Designing a small helical binder for DNA polymerase III chi subunit

A phenylalanine on a surface loop is the landmark of this site on the DNA polymerase III chi subunit from Fluviicoccus. A tryptophan lies nearby, on a helix. The binder is a 78-residue miniprotein with three helices.

Target sequence: MTVSRASFYLLKQDSPERLMQTACRLAARAVAEGKTLFIQTRDEAQAAALDEWLWSFPAESFLPHQRIGVDDVLSAPVRFGPKSAAPFGDICLNVSSRPVEHPERYQRVLELFAPDDASRQAARQRWQNYKQLGFSLDHNEV

Starting binder: DEELERSFERALAAYRELVEAAIEDPEVEERVRKRQRKMLEKLDRLPEDKREEKRRKFERAVEEAEAKLAARREAARQ

Here is the predicted structure of the unmutated complex.
């Protein structure tokens, strides 16, 4: 039994494109490893944008994905939205800058954050919360 | 190329699943049309040498879907 893990990814550039590309790359990796993934978005507008990115990137893959509340008929290994409709996912990928809901339910949480001061401060708060919950923590730059 | 084929087959299966849901619930038909549009757009972005067979296969699935939905509408009139 491994403890839950939270991995923080500092984006090298403060752009919506870098955020979305990184999210798609991490989602593709999770699916390639046979894992299911919930992507927590800030709001429905961010979910709609992510939907377009997942269709386009990676270019040579039909990454199966499902926008919660829109594509609920389907069953896909990548599901995303501002709120989870039910417990789902081996992994949670947080692109919302908000705390992950019920982070203890996932094997791993992936935290993306932008390099601006406000985003760094919000990420620091989430880091401390995971530490208090006993998560194993690491950080990366992307 | 094996990952591309595997992912395409999963996407095709998902499309067919959505069509079956639309047979049971006409409100789902717009989602079928949206997914069809997205699939064709994605296929057109593939390199030419990887596109033709998959596009043909998907277009056949679209024809099958249209036939199923048309049959459902006709049965509902009786």
């Amino acid at each position: 039994m491994t403890v839950s893990r939270a991995s923080f990814y500092l984006l090298k550039q403060d752009s919506p494109e870098r955020l979305m590309q990184t999210a798609c790359r991490l989602a593709a990796r999770a699916v390639a490893e046979g894992k299911t993934l919930f992507i927590q978005t800030r709001d429905e507008a961010q979910a709609a944008a992510l939907d377009e990115w997942l269709w386009s990137f990676p270019a040579e893959s039909f990454l199966p994905h499902q926008r919660i509340g829109v594509d609920d008929v389907l069953s896909a290994p990548v599901r995303f939205g501002p709120k989870s409709a039910a417990p789902f996912g081996d992994i949670c990928l947080n692109v919302s800058s908000r705390p992950v809901e019920h982070p203890e339910r996932y094997q791993r949480v992936l935290e993306l954050f932008a390099p601006d001061d406000a985003s760094r401060q919000a990420a620091r708060q989430r880091w401390q919360n995971y530490k208090q919950l006993g998560f194993s923590l690491d950080h990366n730059e992307v | 190329d094996e990952e591309l084929e595997r992912s395409f087959e999963r996407a095709l299966a998902a499309y067919r699943e959505l069509v079956e849901a639309a047979i049971e619930d006409p409100e789902v038909e717009e989602r079928v049309r949206k997914r069809q549009r997205k699939m064709l757009e994605k296929l057109d972005r593939l390199p030419e040498d990887k596109r033709e067979e998959k596009r043909r296969k998907f277009e056949r699935a679209v024809e099958e879907a249209e036939a199923k939905l048309a049959a459902r509408r006709e049965a509902a009139r009786q």

Every structure and outcome here is computed, so each is a prediction of binding and none is a measurement.

In the starting model, binder helices 1 and 2 both meet the target's Phe62, and helix 2 also lies against the target's Trp55. Each trial makes substitutions in the incumbent, the best binder so far, and is judged against it.

Trial 1. How would you characterise the predicted impact of S7W+K50R on the bound state? Result: It is greatly destabilised. In the incumbent, Ser7 in helix 1 touches target Phe62 and hydrogen-bonds to its backbone, while Lys50 in helix 3 forms a salt bridge with target Glu60. The variant cannot be placed reliably. Arginine keeps the charge, so crowding by tryptophan is plausible, but neither substitution is tested alone.

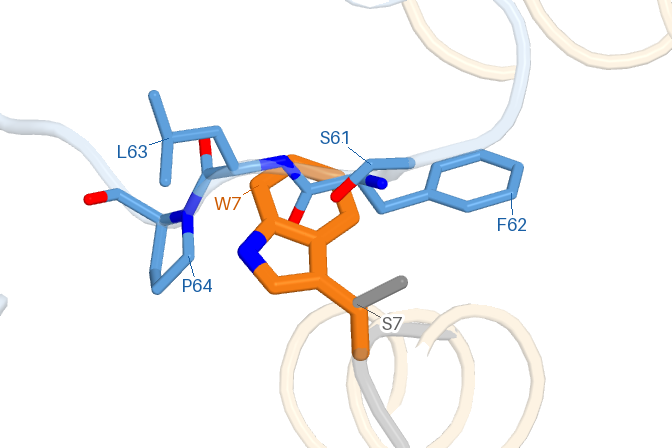
S7W, laid onto the earlier design's pose near target Ser61, Phe62 and Leu63, with the old side chain gray, the new one orange and target residues blue. Throughout, dashed lines are the polar contacts of just the one model drawn; the text follows the consensus of the predictions, so the two can differ.

Trial 2. Is L4I+S7E predicted to be favourable or unfavourable for binding? Result: Neither; it looks about neutral. In helix 1, Leu4 rests against target Glu60 and Phe62, whereas isoleucine only grazes Glu60 and Ser61. Glu7 keeps the hydrogen bond to the Phe62 backbone, adds one to target Ser61 and reaches Leu63. Gains and losses may cancel, and the incumbent stays.

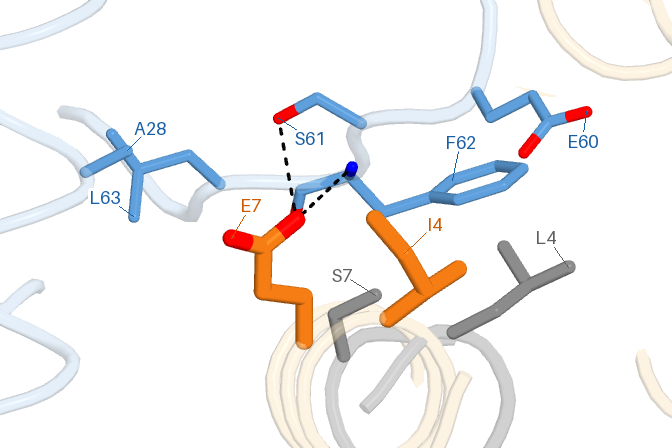
L4I+S7E beside target Glu60, Ser61, Phe62 and Leu63.

Trial 3. How does R31L+K42E affect the predicted thermodynamic favourability of binding? Result: It falls steeply. Both positions are in helix 2. Arg31 hydrogen-bonds to the backbone of target Val70, and Lys42 to the backbone of target Trp55, Pro58, Ala59 and Ser61. No dependable pose emerges for the variant. Lysine's positive tip suits backbone carbonyl oxygens, which glutamate would probably repel, though Arg31's bond is sacrificed too.

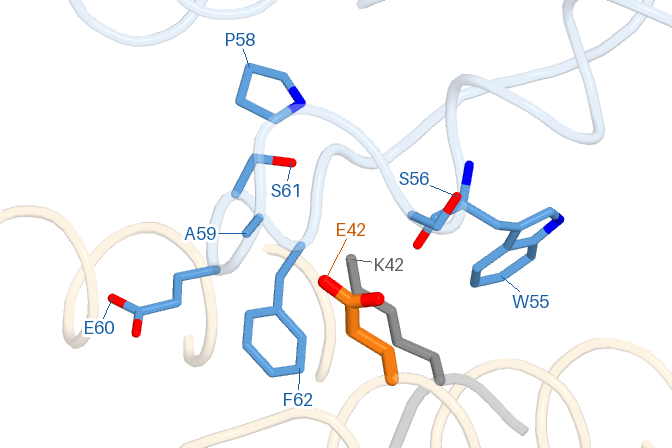
K42E beside target Trp55, Pro58, Ala59 and Ser61.

Trial 4. Characterise the predicted binding outcome of E17Y+K54L. Result: Improved binding, and both substitutions enter the incumbent. Glu17 in helix 1 only brushes target Val73 and Ser75, while tyrosine lays its ring against Val73, a contact that binder Ala21 loses. Position 54 in helix 3 makes no lasting target contact as lysine or leucine. Covering the nonpolar valine may help, but so might an indirect effect of Leu54.

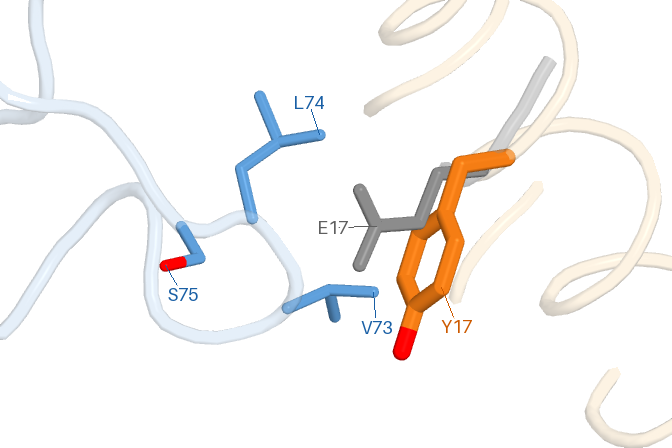
E17Y near target Val73, Leu74 and Ser75.

Trial 5. Is the F8W+M39Y variant expected to bind less or more avidly than the incumbent? Result: Much less avidly. Phe8 in helix 1 touches target Phe62, and Met39 in helix 2 touches target Trp55 and Phe62. The replacements keep these contacts, and Trp8 adds a hydrogen bond to the backbone of target Glu60. The contacts do not explain the loss; larger rings may simply fit poorly here.

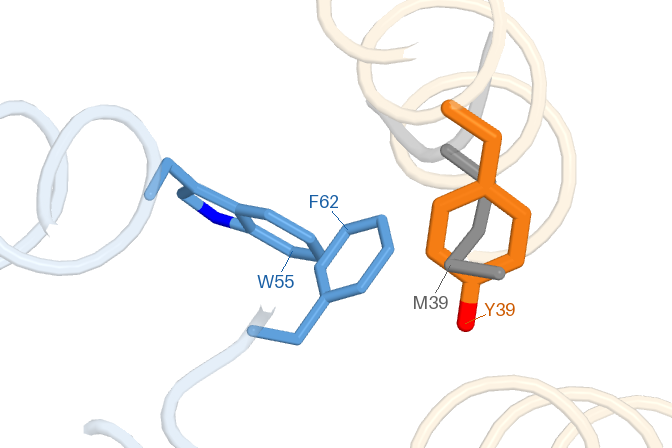
M39Y next to target Trp55 and Phe62.

Trial 6. Is A14V+P47V a neutral change as far as predicted binding goes? Result: No, it is highly detrimental. Ala14 in helix 1 just reaches target Leu74, and Pro47, in the loop after helix 2, leans on target Glu60. The variant's position on the target is uncertain. Losing proline's rigidity could loosen the binder loop, but the effect of Val14 cannot be separated out.

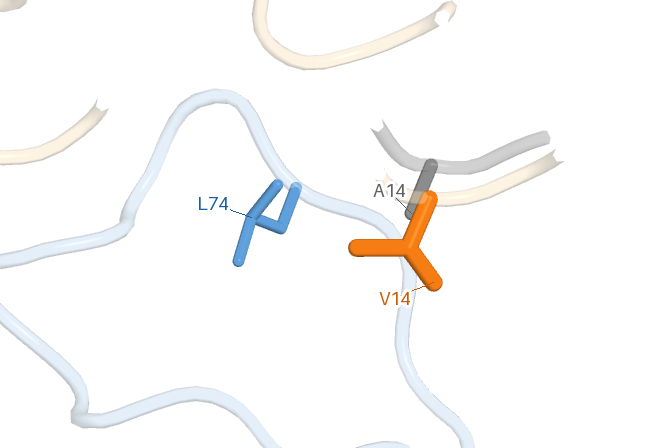
A14V near target Leu74.

Trial 7. What is the modelled impact of A14V+K38I on the bound state? Result: It is strongly destabilised. Lys38 in helix 2 lies along target Trp55 and forms a salt bridge with target Glu52, which isoleucine cannot do. Again there is no trustworthy pose. Val14, replacing the alanine near target Leu74, is shared with the previous trial and so is a suspect, although each partner substitution could be harmful itself.

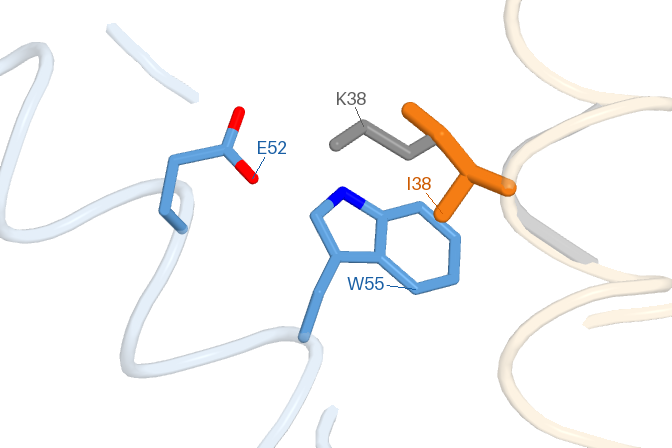
K38I, laid onto the earlier design's pose beside target Glu52 and Trp55.

Trial 8. State whether L43P+L54S is favourable or unfavourable for predicted binding. Result: Very unfavourable. Leu43, late in helix 2, contacts target Phe62, whereas Leu54 in helix 3 has no steady target partner. The variant finds no convincing placement. Proline lacks the backbone NH that a helix needs and may distort this segment, while serine might weaken the binder's own packing.

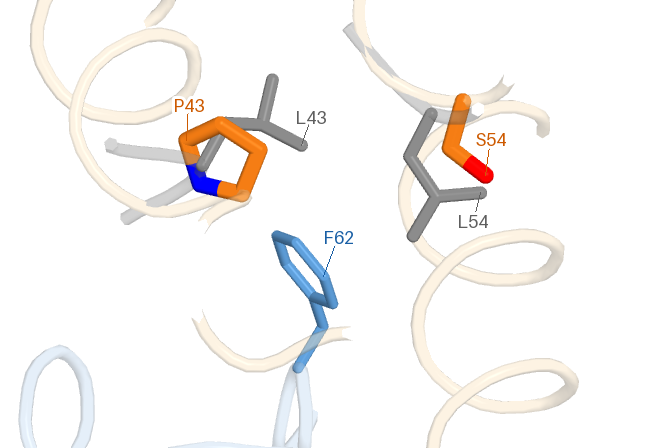
L43P+L54S, laid onto the earlier design's pose, with target Phe62.

Trial 9. How is the computed favourability of binding affected by A11L? Result: It drops sharply. Ala11 in helix 1 sits against target Phe62, and leucine extends to target Trp55 and Pro64 as well. Binder Arg35 gains a salt bridge with target Asp71, but binder Leu18 loses target Val73 and Leu74. This substitution stands alone, and it suggests that extra bulk here shifts helix 1 out of its fit.

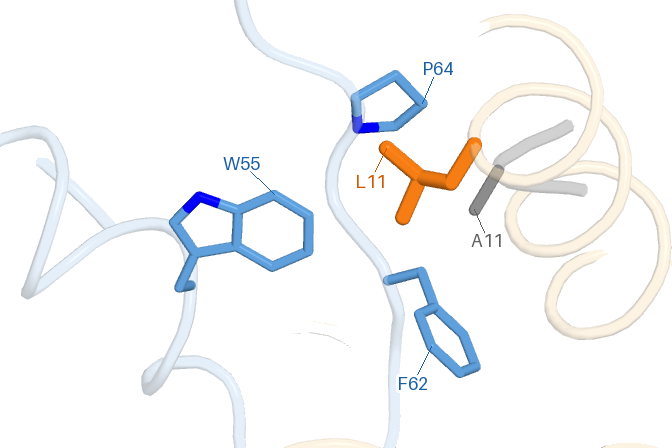
A11L among target Trp55, Phe62 and Pro64.

Trial 10. Characterise the expected binding outcome of L46M+P47V. Result: Severely impaired binding. In the loop after helix 2, Leu46 touches target Phe62 and Pro47 touches target Glu60. No reliable complex is obtained. Both variants carrying P47V fare badly, which fits a role for proline in shaping this loop, though the more flexible methionine may contribute.

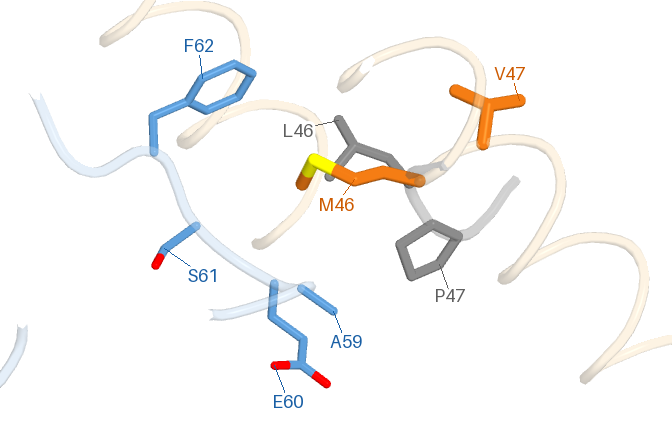
L46M+P47V beside target Ala59, Glu60, Ser61 and Phe62.

Trial 11. Is the R10W variant predicted to bind less or more avidly than the incumbent? Result: More avidly, and it becomes the incumbent. Arg10 in helix 1 touches target Pro77, while tryptophan settles against target Pro64 and Ala76. Binder Leu18 loses target Leu74, yet this lone substitution still comes out ahead. A broad ring probably covers this nonpolar patch better than a charged chain does.

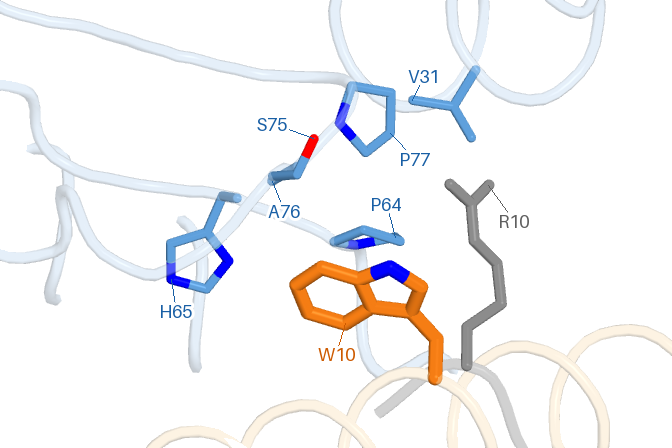
R10W near target Val31, Pro64, Ala76 and Pro77.

Trial 12. Is L4E+R45Y neutral for modelled binding? Result: No, it is very detrimental. Leu4 in helix 1 contacts target Glu60 and Phe62, but glutamate holds on to neither, perhaps repelled by Glu60. Arg45 in helix 2 hydrogen-bonds to target Ser56 and the Trp55 backbone, whereas tyrosine merely skims Ala59. Either loss could account for the outcome.

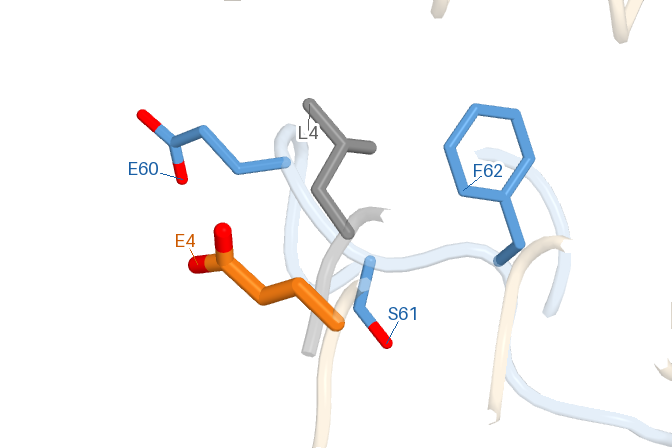
L4E near target Glu60, Ser61 and Phe62.

Trial 13. How would you characterise the computed impact of K42Y+P47K on the bound state? Result: It is heavily destabilised. The binder gives up both the hydrogen bonds from Lys42 to the target loop's backbone and the proline beside target Glu60. Its pose is left unresolved. A rigid tyrosine is unlikely to reproduce lysine's bonding, and the binder loop may also suffer without proline.

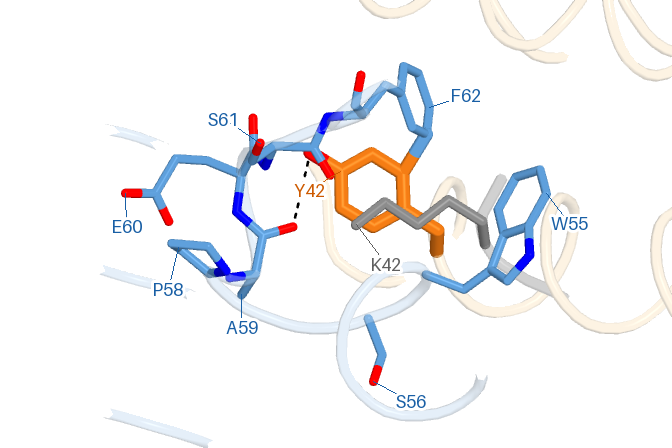
K42Y beside target Trp55, Pro58, Ala59 and Ser61.

Trial 14. Is R31L+K42F expected to be favourable or unfavourable for binding? Result: Highly unfavourable. In helix 2, Leu31 still touches target Val70 but lacks arginine's hydrogen bond. Phe42 meets target Ser61 and Phe62 with none of lysine's backbone bonds, and binder Leu4, Phe8 and Leu43 all lose Phe62. Nonpolar contact seems a poor exchange for these polar anchors.

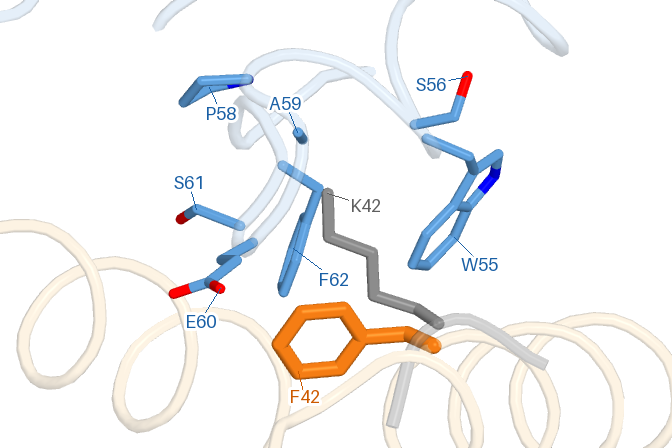
K42F beside target Trp55, Ser61 and Phe62.

Trial 15. What does A14L+Y17E do to the predicted favourability of binding? Result: It goes up, and both substitutions are carried forward. In helix 1, Leu14 reaches target Pro64 and Ala76, where alanine only grazed Leu74. Position 17 returns to glutamate, trading tyrosine's contact with target Val73 for hydrogen bonds to the side chain and backbone of Ser75. Binder Trp10 shifts from Ala76 to Val31 and Pro77, and Leu18 regains Leu74. Fuller packing and the new bonds may both contribute.

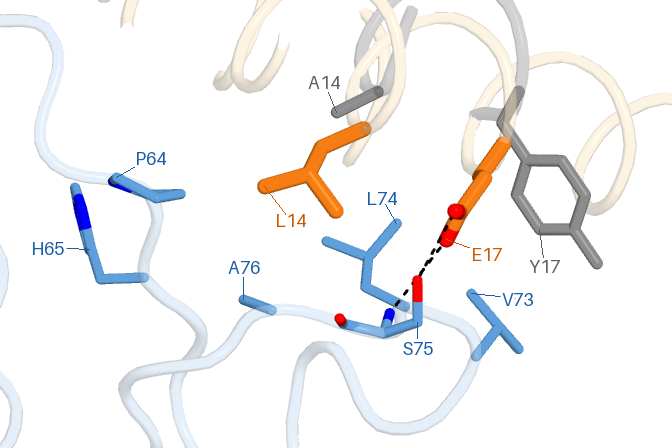
A14L+Y17E near target Pro64, Val73, Ser75 and Ala76.

Trial 16. Characterise the modelled binding outcome of R35Y+K42H. Result: Impaired binding. In helix 2, Tyr35 keeps arginine's contact with target Trp55 but loses its salt bridge to Asp71 and hydrogen bond to the His65 backbone. His42 bonds to the backbone of target Trp55 and Ser61, but no longer to Pro58 or Ala59. That partial mimicry may explain why the setback is milder than with other replacements of Lys42.

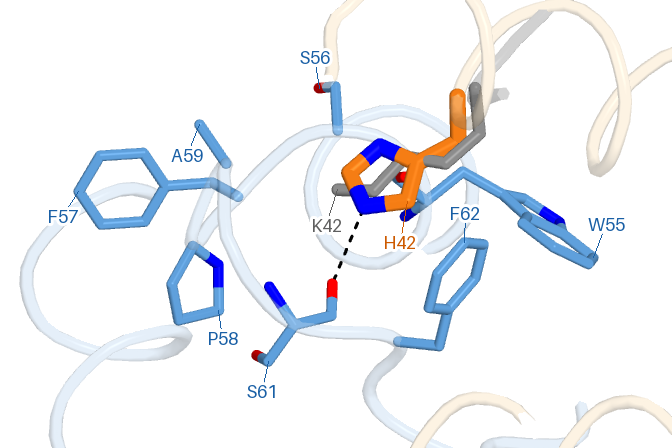
K42H beside target Trp55, Ser56, Ala59, Ser61 and Phe62.

Trial 17. Is the E17K+L46Y variant predicted to bind less or more avidly than the incumbent? Result: Less avidly. Lys17 in helix 1 touches target Leu74 and still hydrogen-bonds to Ser75, but loses glutamate's bond to its backbone. In the binder loop, Tyr46 contacts target Glu60 and Phe62 as leucine does, yet binder Leu4 and Pro47 lose Glu60, and Lys42 loses its bond to Ala59. The larger ring may disturb its neighbours, though the charge reversal could matter too.

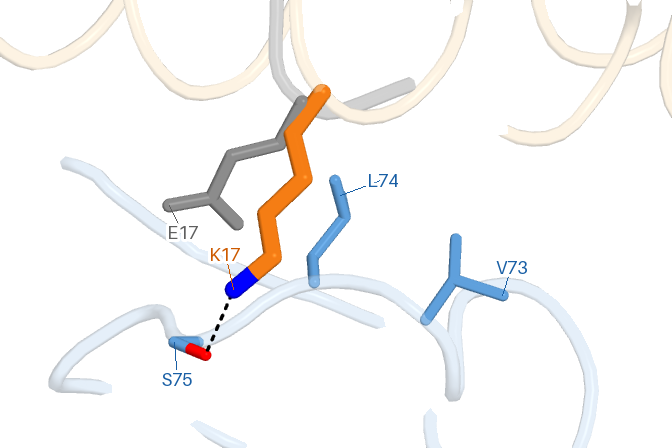
E17K near target Val73, Leu74 and Ser75.

Trial 18. Is S7M+L14I a neutral change for predicted binding? Result: Yes, roughly neutral, so the incumbent stays. In helix 1, Met7 touches target Phe62 without serine's backbone hydrogen bond. Ile14 keeps target Ala76 and exchanges Pro64 for Leu74 and Ser75. The salt bridge from binder Lys50 to target Glu60 also disappears. Isoleucine is branched like valine, so branching alone is unlikely to explain the A14V results.

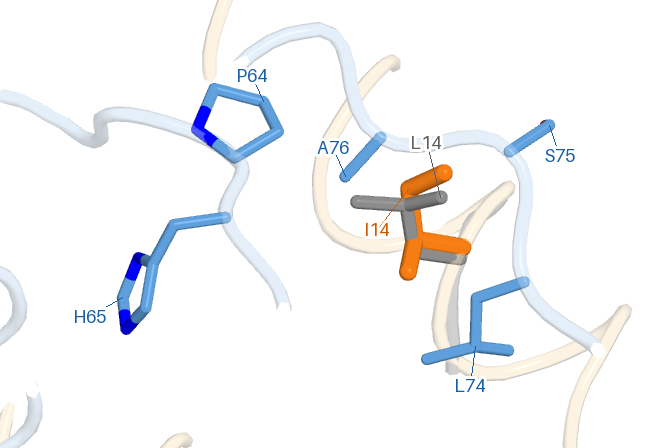
L14I near target Pro64, Leu74, Ser75 and Ala76.

The best design overall comes from trial 15 and differs from the start by R10W+A14L+K54L. It is predicted to bind far better than the starting binder, and its interface is modelled with confidence.

Final binder: DEELERSFEWALALYRELVEAAIEDPEVEERVRKRQRKMLEKLDRLPEDKREELRRKFERAVEEAEAKLAARREAARQ

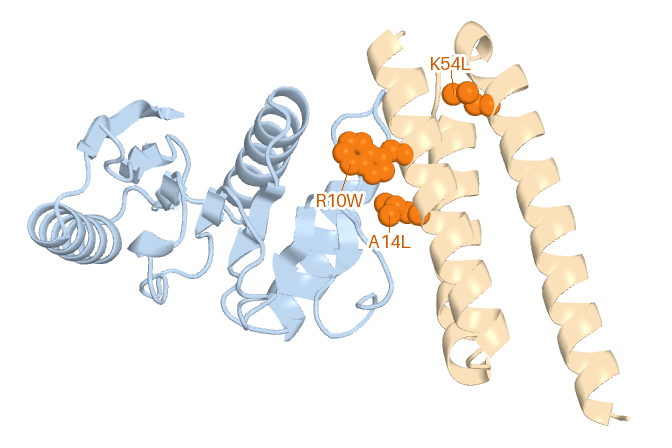
The whole final complex, with the target pale blue, the binder pale orange and the side chains that differ from the start as orange spheres.

The predictions favour a close, mostly nonpolar collar around target Phe62, formed by binder Leu4, Phe8, Ala11, Met39, Leu43 and Leu46. Position 11 does best kept small, while position 7 accepts serine, glutamate or methionine in the combinations tried. The room for larger side chains lies over target Val31, Pro64, Ala76 and Pro77, where the models favour tryptophan at binder position 10 and leucine or isoleucine at 14, with Glu17 bonding to target Ser75 alongside.

They also favour long, positive side chains along helix 2: Lys42 for the target backbone at Trp55, Pro58, Ala59 and Ser61, Lys38 for Glu52, Arg35 for Asp71 and His65, and Arg45 for the Trp55 backbone. They disfavour added bulk at positions 8, 11 and 39, valine at 14, proline at 43, and replacing Lys42 or Pro47. Of these warnings, only the one for position 11 rests on a substitution tested alone.